Biochemist: The target is a DUF4440 domain-containing protein from Hyphomicrobiales: MMSERKDAGAEADALLTLLRMQEEELLAADQRASPEKVTELLADDFIEFARSGGIHDRDQTIAALARERTKHVRKASDFRVSLLGEGVALLTYRSTRQSPLDLEEQHSLRSSVWVRVQGRWRMRFPRARRAVSRWW

The starting binder is this nanobody: QVQLQESGGGLVQAGGSLRLSCAASGSIISDKLMGWYRQAPGKQRELVAHSFRGSLTFYADSVKGRFTISRDNAKNTVYLQMNSLKPEDTAVYYCNATDLSGPYEIYNYWGQGTQVTVSS

Folding the sequences together gives this model.
Amino acid sequence: MMSERKDAGAEADALLTLLRMQEEELLAADQRASPEKVTELLADDFIEFARSGGIHDRDQTIAALARERTKHVRKASDFRVSLLGEGVALLTYRSTRQSPLDLEEQHSLRSSVWVRVQGRWRMRFPRARRAVSRWW
Amino acid sequence: QVQLQESGGGLVQAGGSLRLSCAASGSIISDKLMGWYRQAPGKQRELVAHSFRGSLTFYADSVKGRFTISRDNAKNTVYLQMNSLKPEDTAVYYCNATDLSGPYEIYNYWGQGTQVTVSS
């Protein structure tokens, strides 16, 4: 008989896989353009600091993503997860962005706070900083 | 409560293939993160692959391109197709189900494991 148990290592692995998959959906051009998909991934009280300098809530973020004209190629690596408390996780990773019109890659170090709400993990807050090189 | 039973392990020569199966009972796997882990003697258990919500998959770098995780929700079963096997793949392989839907706890369910041995 196999048993149910708490397992900190497997818990961290599961969260990393889940949150990595959800981040990658938000990085994918076709997925991030879908209001239905983004609504599932962002918390009701989500906020972000927009590249334009404003503060966006979930609905504003969805609208901005739906209006994107340039379909950048985005990739992510070096994912790490930390549980900050019950139902609260910090995800960190490196991302790259490349415009189809501009071959130069832009690198960012990213973090996001995820919260568990009604059995689903939703992004509460993202943050990015431009990276000058692979290491910092 | 989920009970998991692995099968399909065995001895295979390098370059060969094996297909592992994990039959689940006691609960439906369709809403769970299903995974395969492996543990070689003297090493820590490592994640090999995850499958979530049908088509979402993840693979460890060491197996990407060679292993394929899949699930059949109607049979309540998850599979690991292992191709181009290497001696480094020798390990006990464990099926795992992770329930991320609970209000406060993340619960894991484990099978008993199946031995895979890859000879050179």

Where do they meet?

Structural biologist: All structures and binding effects here are computed, not measured. Numbering is sequential along each chain, with no antibody scheme. The site centres on a target helix carrying acidic Asp7, Glu11 and Asp13 and a largely nonpolar strip of Ala14, Thr17, Leu18 and Met21. Nearby strands supply Arg116, Arg120 and Trp121. The nanobody covers the helix with its framework and CDR loops, and CDR3 also reaches target Arg116.

Biochemist: What do L100F and N108L do together in CDR3?

Structural biologist: Predicted binding is improved, making this variant the incumbent, the design to beat. Phe100 keeps leucine's contact with target Leu18, adds Ala14, and forms a backbone hydrogen bond to Arg116. Leu108 trades asparagine's backbone hydrogen bond with target Arg5 for packing against Ala10 and Glu11. Both plausibly bury more of the helix, so neither gets sole credit.

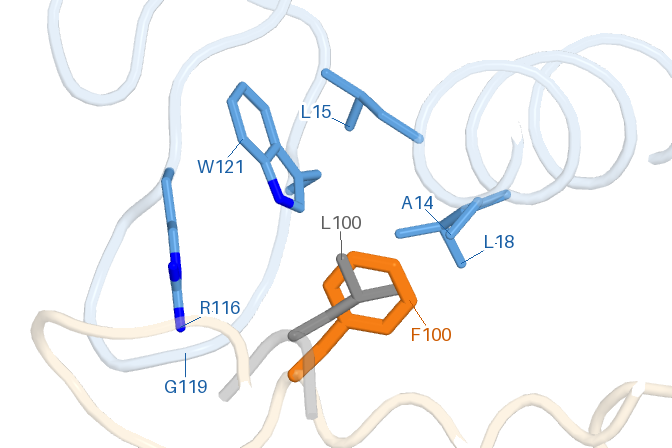
L100F is shown near target Ala14, Leu18 and Arg116, with the old side chain gray, the new one orange and target residues blue. Only one of the repeated predictions is pictured each time, with dashes for its possible hydrogen bonds; the text counts only contacts that most of the models share.

Biochemist: What about F100L with Y104K?

Structural biologist: Predicted binding is essentially unchanged, and the incumbent stays. Leu100 retains target Leu18 but gives up Ala14 and the bond to Arg116. Meanwhile Lys104 makes a backbone hydrogen bond to Arg116, which the tyrosine only grazes. A loss and a gain may cancel.

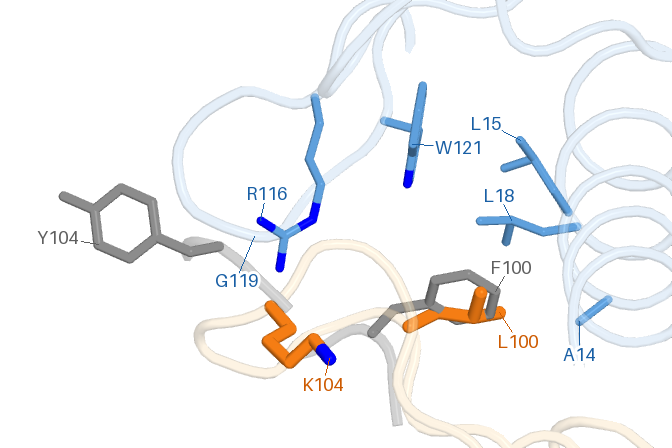
F100L and Y104K are shown with target Ala14, Leu18 and Arg116.

Biochemist: And G102R, in the same loop?

Structural biologist: It ranks about level and is not kept. The backbone of Gly102 hydrogen-bonds to target Arg116, whereas Arg102 hardly reaches that residue. The contacts don't explain why losing the bond costs so little.

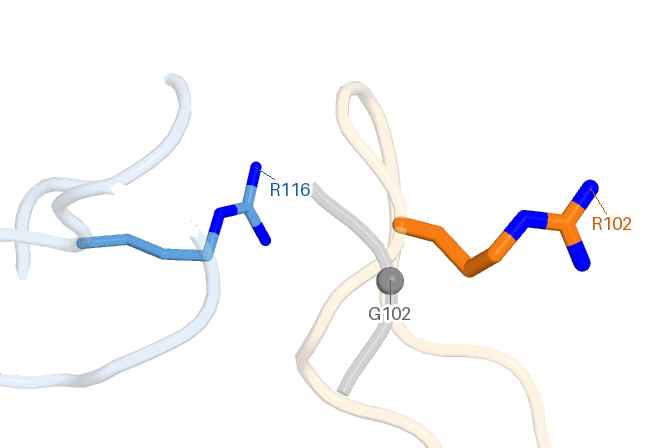
G102R is shown beside target Arg116.

Biochemist: How does R53D in CDR2 fare with T98I in CDR3?

Structural biologist: Predicted affinity decreases sharply. In the incumbent, Arg53 lies near the target's positive Lys37 and Arg120, and Thr98 rests against target Ala14. Aspartate might seem a better charge match, but the variant cannot be placed reliably, so there are no new contacts to interpret. Either edit could be responsible.

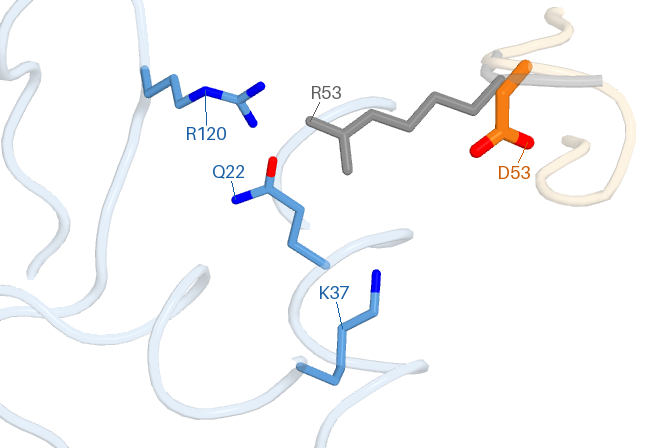
R53D is overlaid on the incumbent's pose, near target Gln22, Lys37 and Arg120.

Biochemist: What happens with Y104R?

Structural biologist: It ranks better and becomes the incumbent. Like the tyrosine, Arg104 only brushes target Arg116. The gains appear elsewhere: binder Leu56, Phe100 and Glu105 pick up packing against target Glu25, Trp121 and Glu86, respectively. That suggests an indirect effect on how the loops settle.

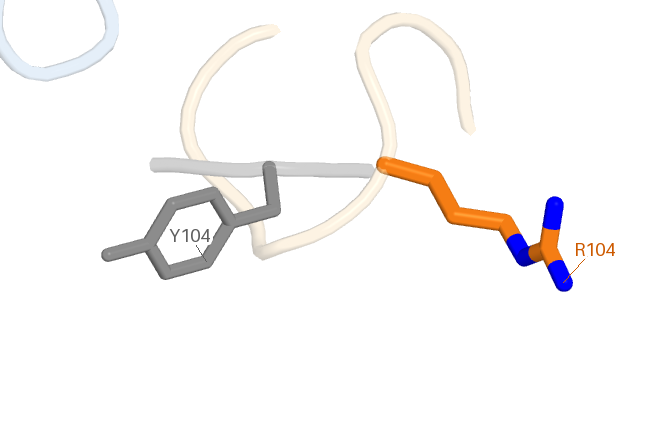
Y104R is shown with no target residue close enough to draw.

Biochemist: Suppose F58Y in CDR2 is combined with F100M?

Structural biologist: Predicted binding is greatly reduced. Either ring at 58 lies against target Arg20. Met100 preserves the contacts with target Ala14, Leu18 and Arg116 but loses phenylalanine's packing with Leu15 and Trp121. Binder Leu33 and Glu105 also lose some packing. A flexible methionine may fill this space less well than a broad ring, though this pair alone cannot assign blame.

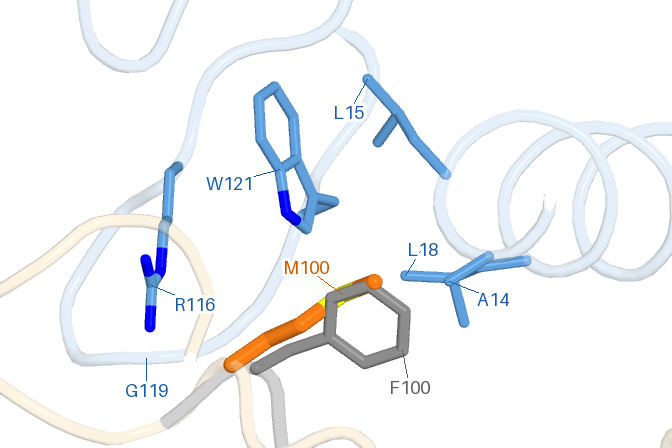
F100M is shown among target Ala14, Leu15, Leu18 and Trp121.

Biochemist: And F58Y by itself?

Structural biologist: Predicted affinity holds about steady, so Phe58 stays. Both rings pack against target Arg20, and the hydroxyl brings no evident benefit. This points to F100M as the likely cause of the preceding loss.

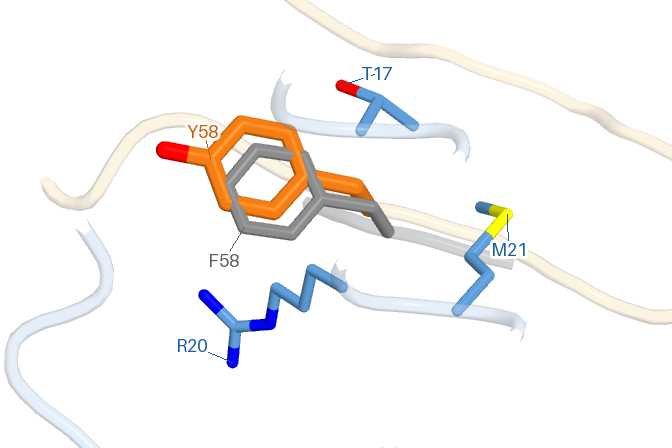
F58Y is shown with target Thr17, Arg20 and Met21.

Biochemist: What does F52Y do, also in CDR2?

Structural biologist: Predicted affinity increases, and the edit joins the incumbent. Tyr52 remains on target Leu18 but lets go of Met21, which binder Phe58 now contacts. Binder Arg53 moves away from target Lys37 and forms a salt bridge with Glu40, although binder Leu33 and His50 each shed some helix packing. The hydroxyl has no identified partner, so the benefit may come from repositioning CDR2 into a better charge environment.

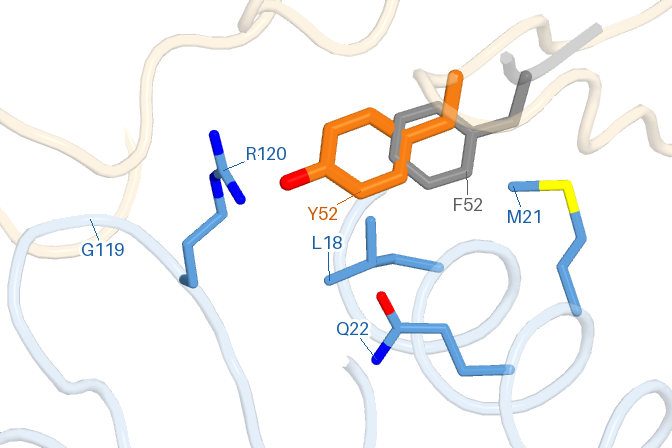
F52Y is shown near target Leu18, Met21 and Gln22.

Biochemist: How about R53W with G102W?

Structural biologist: That variant ranks far worse. In the incumbent, Arg53 pairs with target Glu40 and lies against Arg120 despite their like charges, while Gly102 bonds through its backbone to target Arg116. Tryptophan cannot form the salt bridge, and two bulky rings may be hard to accommodate. No dependable pose emerges, so the explanation remains tentative.

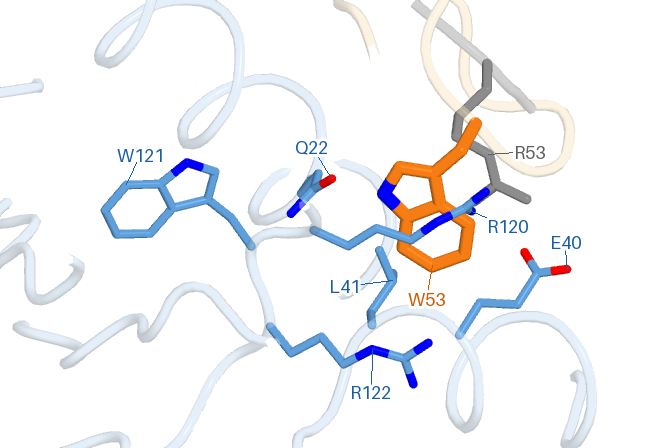
R53W is shown with target Glu40, Arg120 and Trp121.

Biochemist: What comes of S101Y in CDR3?

Structural biologist: The ranking scarcely moves, and Ser101 is retained. Serine only skims target Arg116 and Gly119, while tyrosine packs against Gln118 and Gly119. However, binder Arg104 exchanges the salt bridge it now has with target Glu11 for a backbone bond to Arg116, and binder Ile106 leaves target Leu15. The larger ring seems to redistribute contacts without net gain.

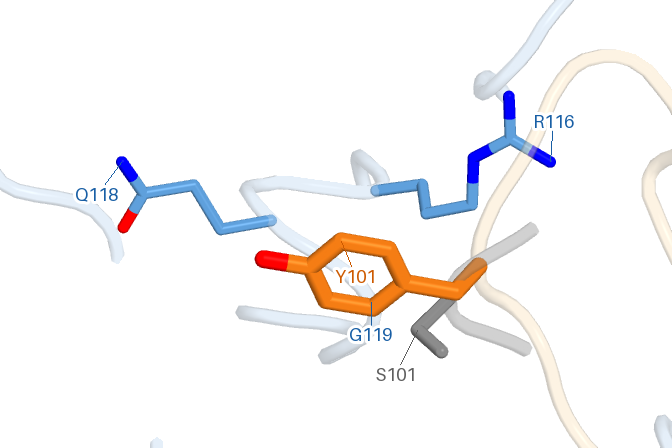
S101Y is shown beside target Arg116, Gln118 and Gly119.

Biochemist: And D31M in CDR1, paired with R53S?

Structural biologist: There is a large decrease in predicted affinity. The incumbent has salt bridges from Asp31 to target Arg120 and from Arg53 to target Glu40, and neither replacement holds a lasting contact. Binder Phe100 also loses target Trp121, and binder Arg104 loses Glu11. Lost charge pairing is a reasonable explanation, but each edit's share is unknown.

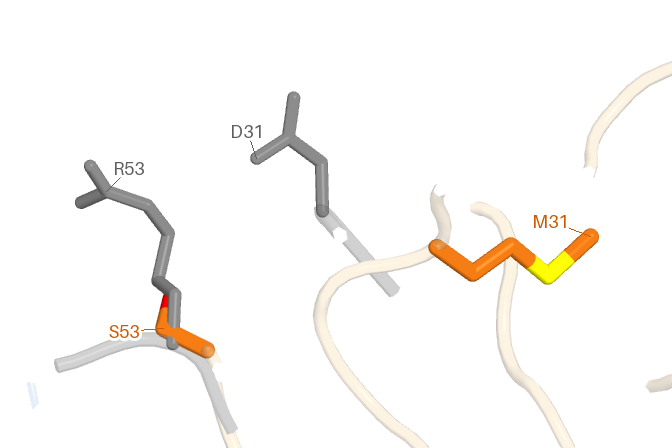
R53S and D31M are shown with the old binder overlaid on the new pose and no target residue near enough to draw.

Biochemist: What about Y52F and L56W, both in CDR2?

Structural biologist: Predicted binding is reduced. Leu56 touches only target Met21, whereas Trp56 adds Thr17, Arg20 and a hydrogen bond to Glu24. Phe52 keeps target Leu18 and regains Met21. Yet binder Arg53 loses its bridge to Glu40, and CDR3 loses packing with target Trp121 and Leu15. Extra local contacts need not help the whole interface, and undoing F52Y may account for the decline.

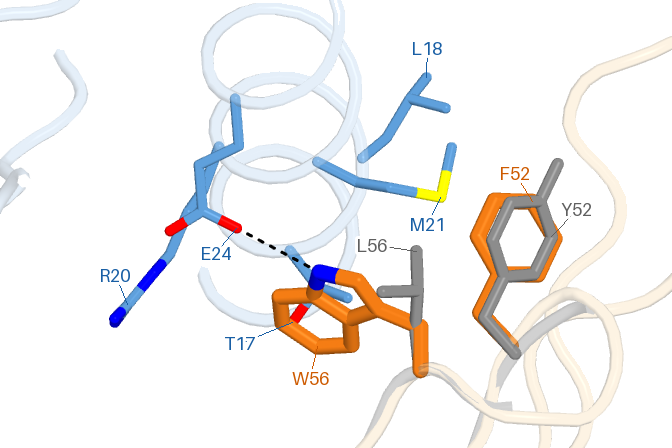
L56W and Y52F are shown near target Leu18, Arg20, Met21 and Glu24, with the old binder overlaid on the new pose.

Biochemist: How does Y107E in CDR3 fare?

Structural biologist: It ranks worse. Neither residue has a persistent target contact, so direct interactions don't explain this. Elsewhere, binder Arg53 loses target Glu40 and binder Phe58 loses Thr17, while other helix contacts form. The added negative charge might alter the loop or its approach to the acidic part of the helix.

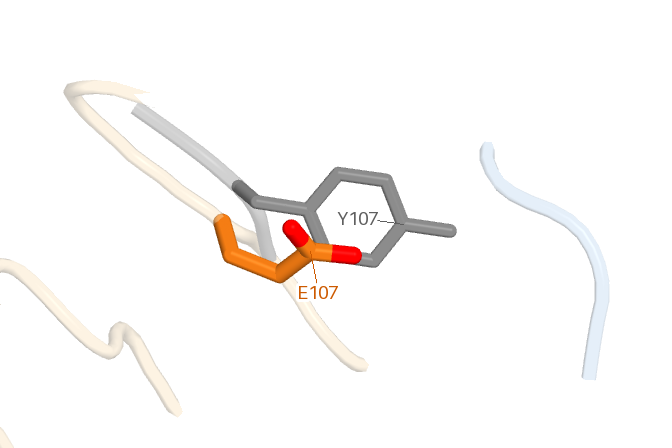
Y107E is shown without target residues, none being close enough.

Biochemist: What if T57N in CDR2 accompanies L108E?

Structural biologist: Predicted binding is strongly reduced, and the bound arrangement becomes uncertain. In the incumbent, Thr57 hardly meets target Met21, while Leu108 sits against target Ala10 and Glu11. A carboxylate at 108 could both spoil that packing and repel Glu11, although T57N cannot be excluded.

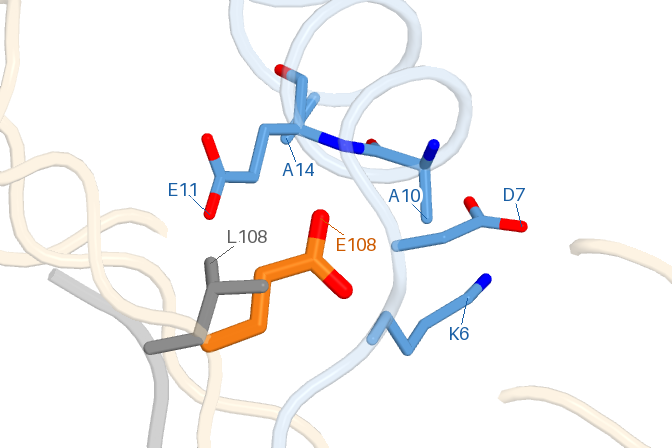
L108E is shown near target Asp7, Ala10 and Glu11.

Biochemist: And D31P with F100N?

Structural biologist: This pair ranks much worse. Pro31 lacks aspartate's salt bridge to target Arg120. Asn100 keeps the backbone bond to target Arg116 and touches Gly119, but loses the ring's packing with Leu18 and Trp121. Framework Tyr37 and Leu47 also disengage from target Asp13. A small polar residue seems poorly suited to 100, and proline may add a cost of its own.

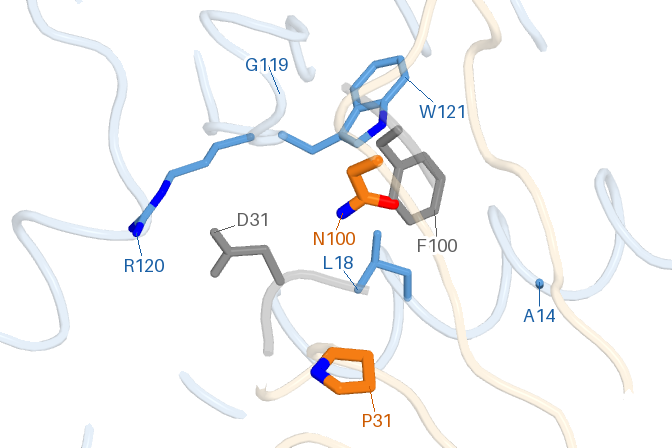
F100N and D31P are shown with target Leu18, Gly119, Arg120 and Trp121.

Biochemist: What does I28T do in CDR1?

Structural biologist: It leaves predicted binding effectively unchanged and is not adopted. Neither isoleucine nor threonine consistently touches the target, which fits a position outside the interface.

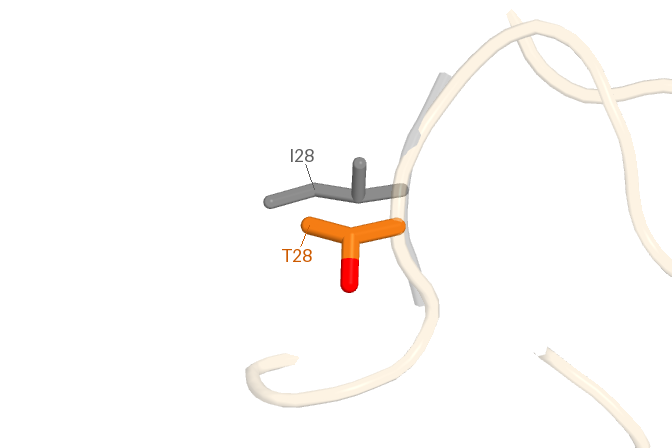
I28T is shown with no target residue within drawing range.

Biochemist: What about D31G?

Structural biologist: Predicted affinity decreases. Glycine loses the salt bridge to target Arg120 and makes no stable contact in its place. Binder Phe58 also leaves target Thr17 and Met21, and binder Arg104 loses Glu11. This single edit supports a role for Asp31, probably through its charge, though glycine's flexibility could also matter.

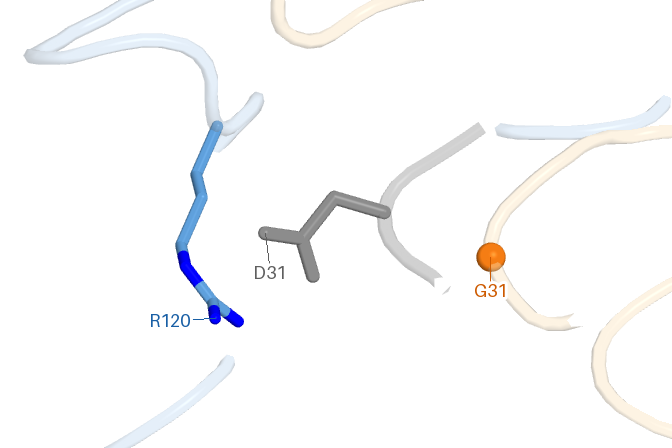
D31G is shown beside target Arg120.

Biochemist: Which design comes out best overall?

Structural biologist: The incumbent carrying F52Y, L100F, Y104R and N108L ranks far better than the start, with a confidently predicted interface. Its sequence is: QVQLQESGGGLVQAGGSLRLSCAASGSIISDKLMGWYRQAPGKQRELVAHSYRGSLTFYADSVKGRFTISRDNAKNTVYLQMNSLKPEDTAVYYCNATDFSGPREIYLYWGQGTQVTVSS

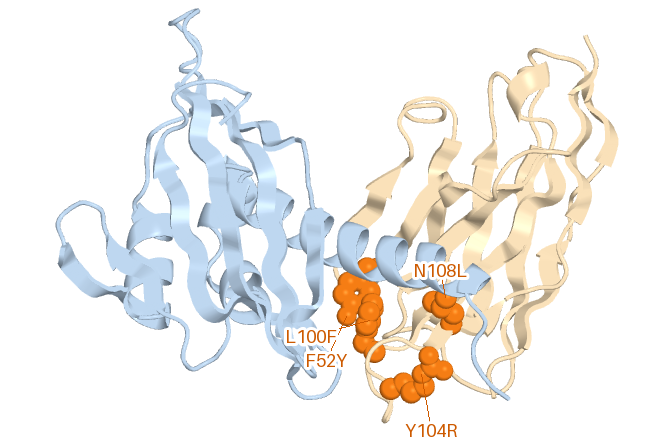
The whole complex shows the target in pale blue and the binder in pale orange, with side chains that differ from the start as orange spheres.

Biochemist: So what does this target want from a binder?

Structural biologist: The predictions favor nonpolar coverage of the helix, bordered by complementary charges. In CDR3, that means aromatic Phe100 against target Leu18 and Trp121, with aliphatic Ile106 and Leu108 over target Ala10, Glu11 and Leu15. Leucine at 100 ranks comparably alongside Lys104, so the ring's advantage may depend on context. In CDR2, tyrosine is preferred at 52, while either phenylalanine or tyrosine serves at 58.

Around that core, the favored design pairs acidic Asp31 with target Arg120, basic Arg53 with target Glu40, and Arg104 with target Glu11. Binder Tyr37, Arg45, His50 and Trp110 supply polar contacts to the helix, though no variant tests them.

The predictions argue against glycine at 31, glutamate at 107 and probably methionine at 100. With less certainty, because the edits come in pairs, they also disfavor replacing Arg53 or placing tryptophan at 56, asparagine at 100 or glutamate at 108. Larger side chains at 56 and 101 add contacts without improving predicted binding in these variants, so a new contact should be weighed against the salt bridges and packing lost elsewhere.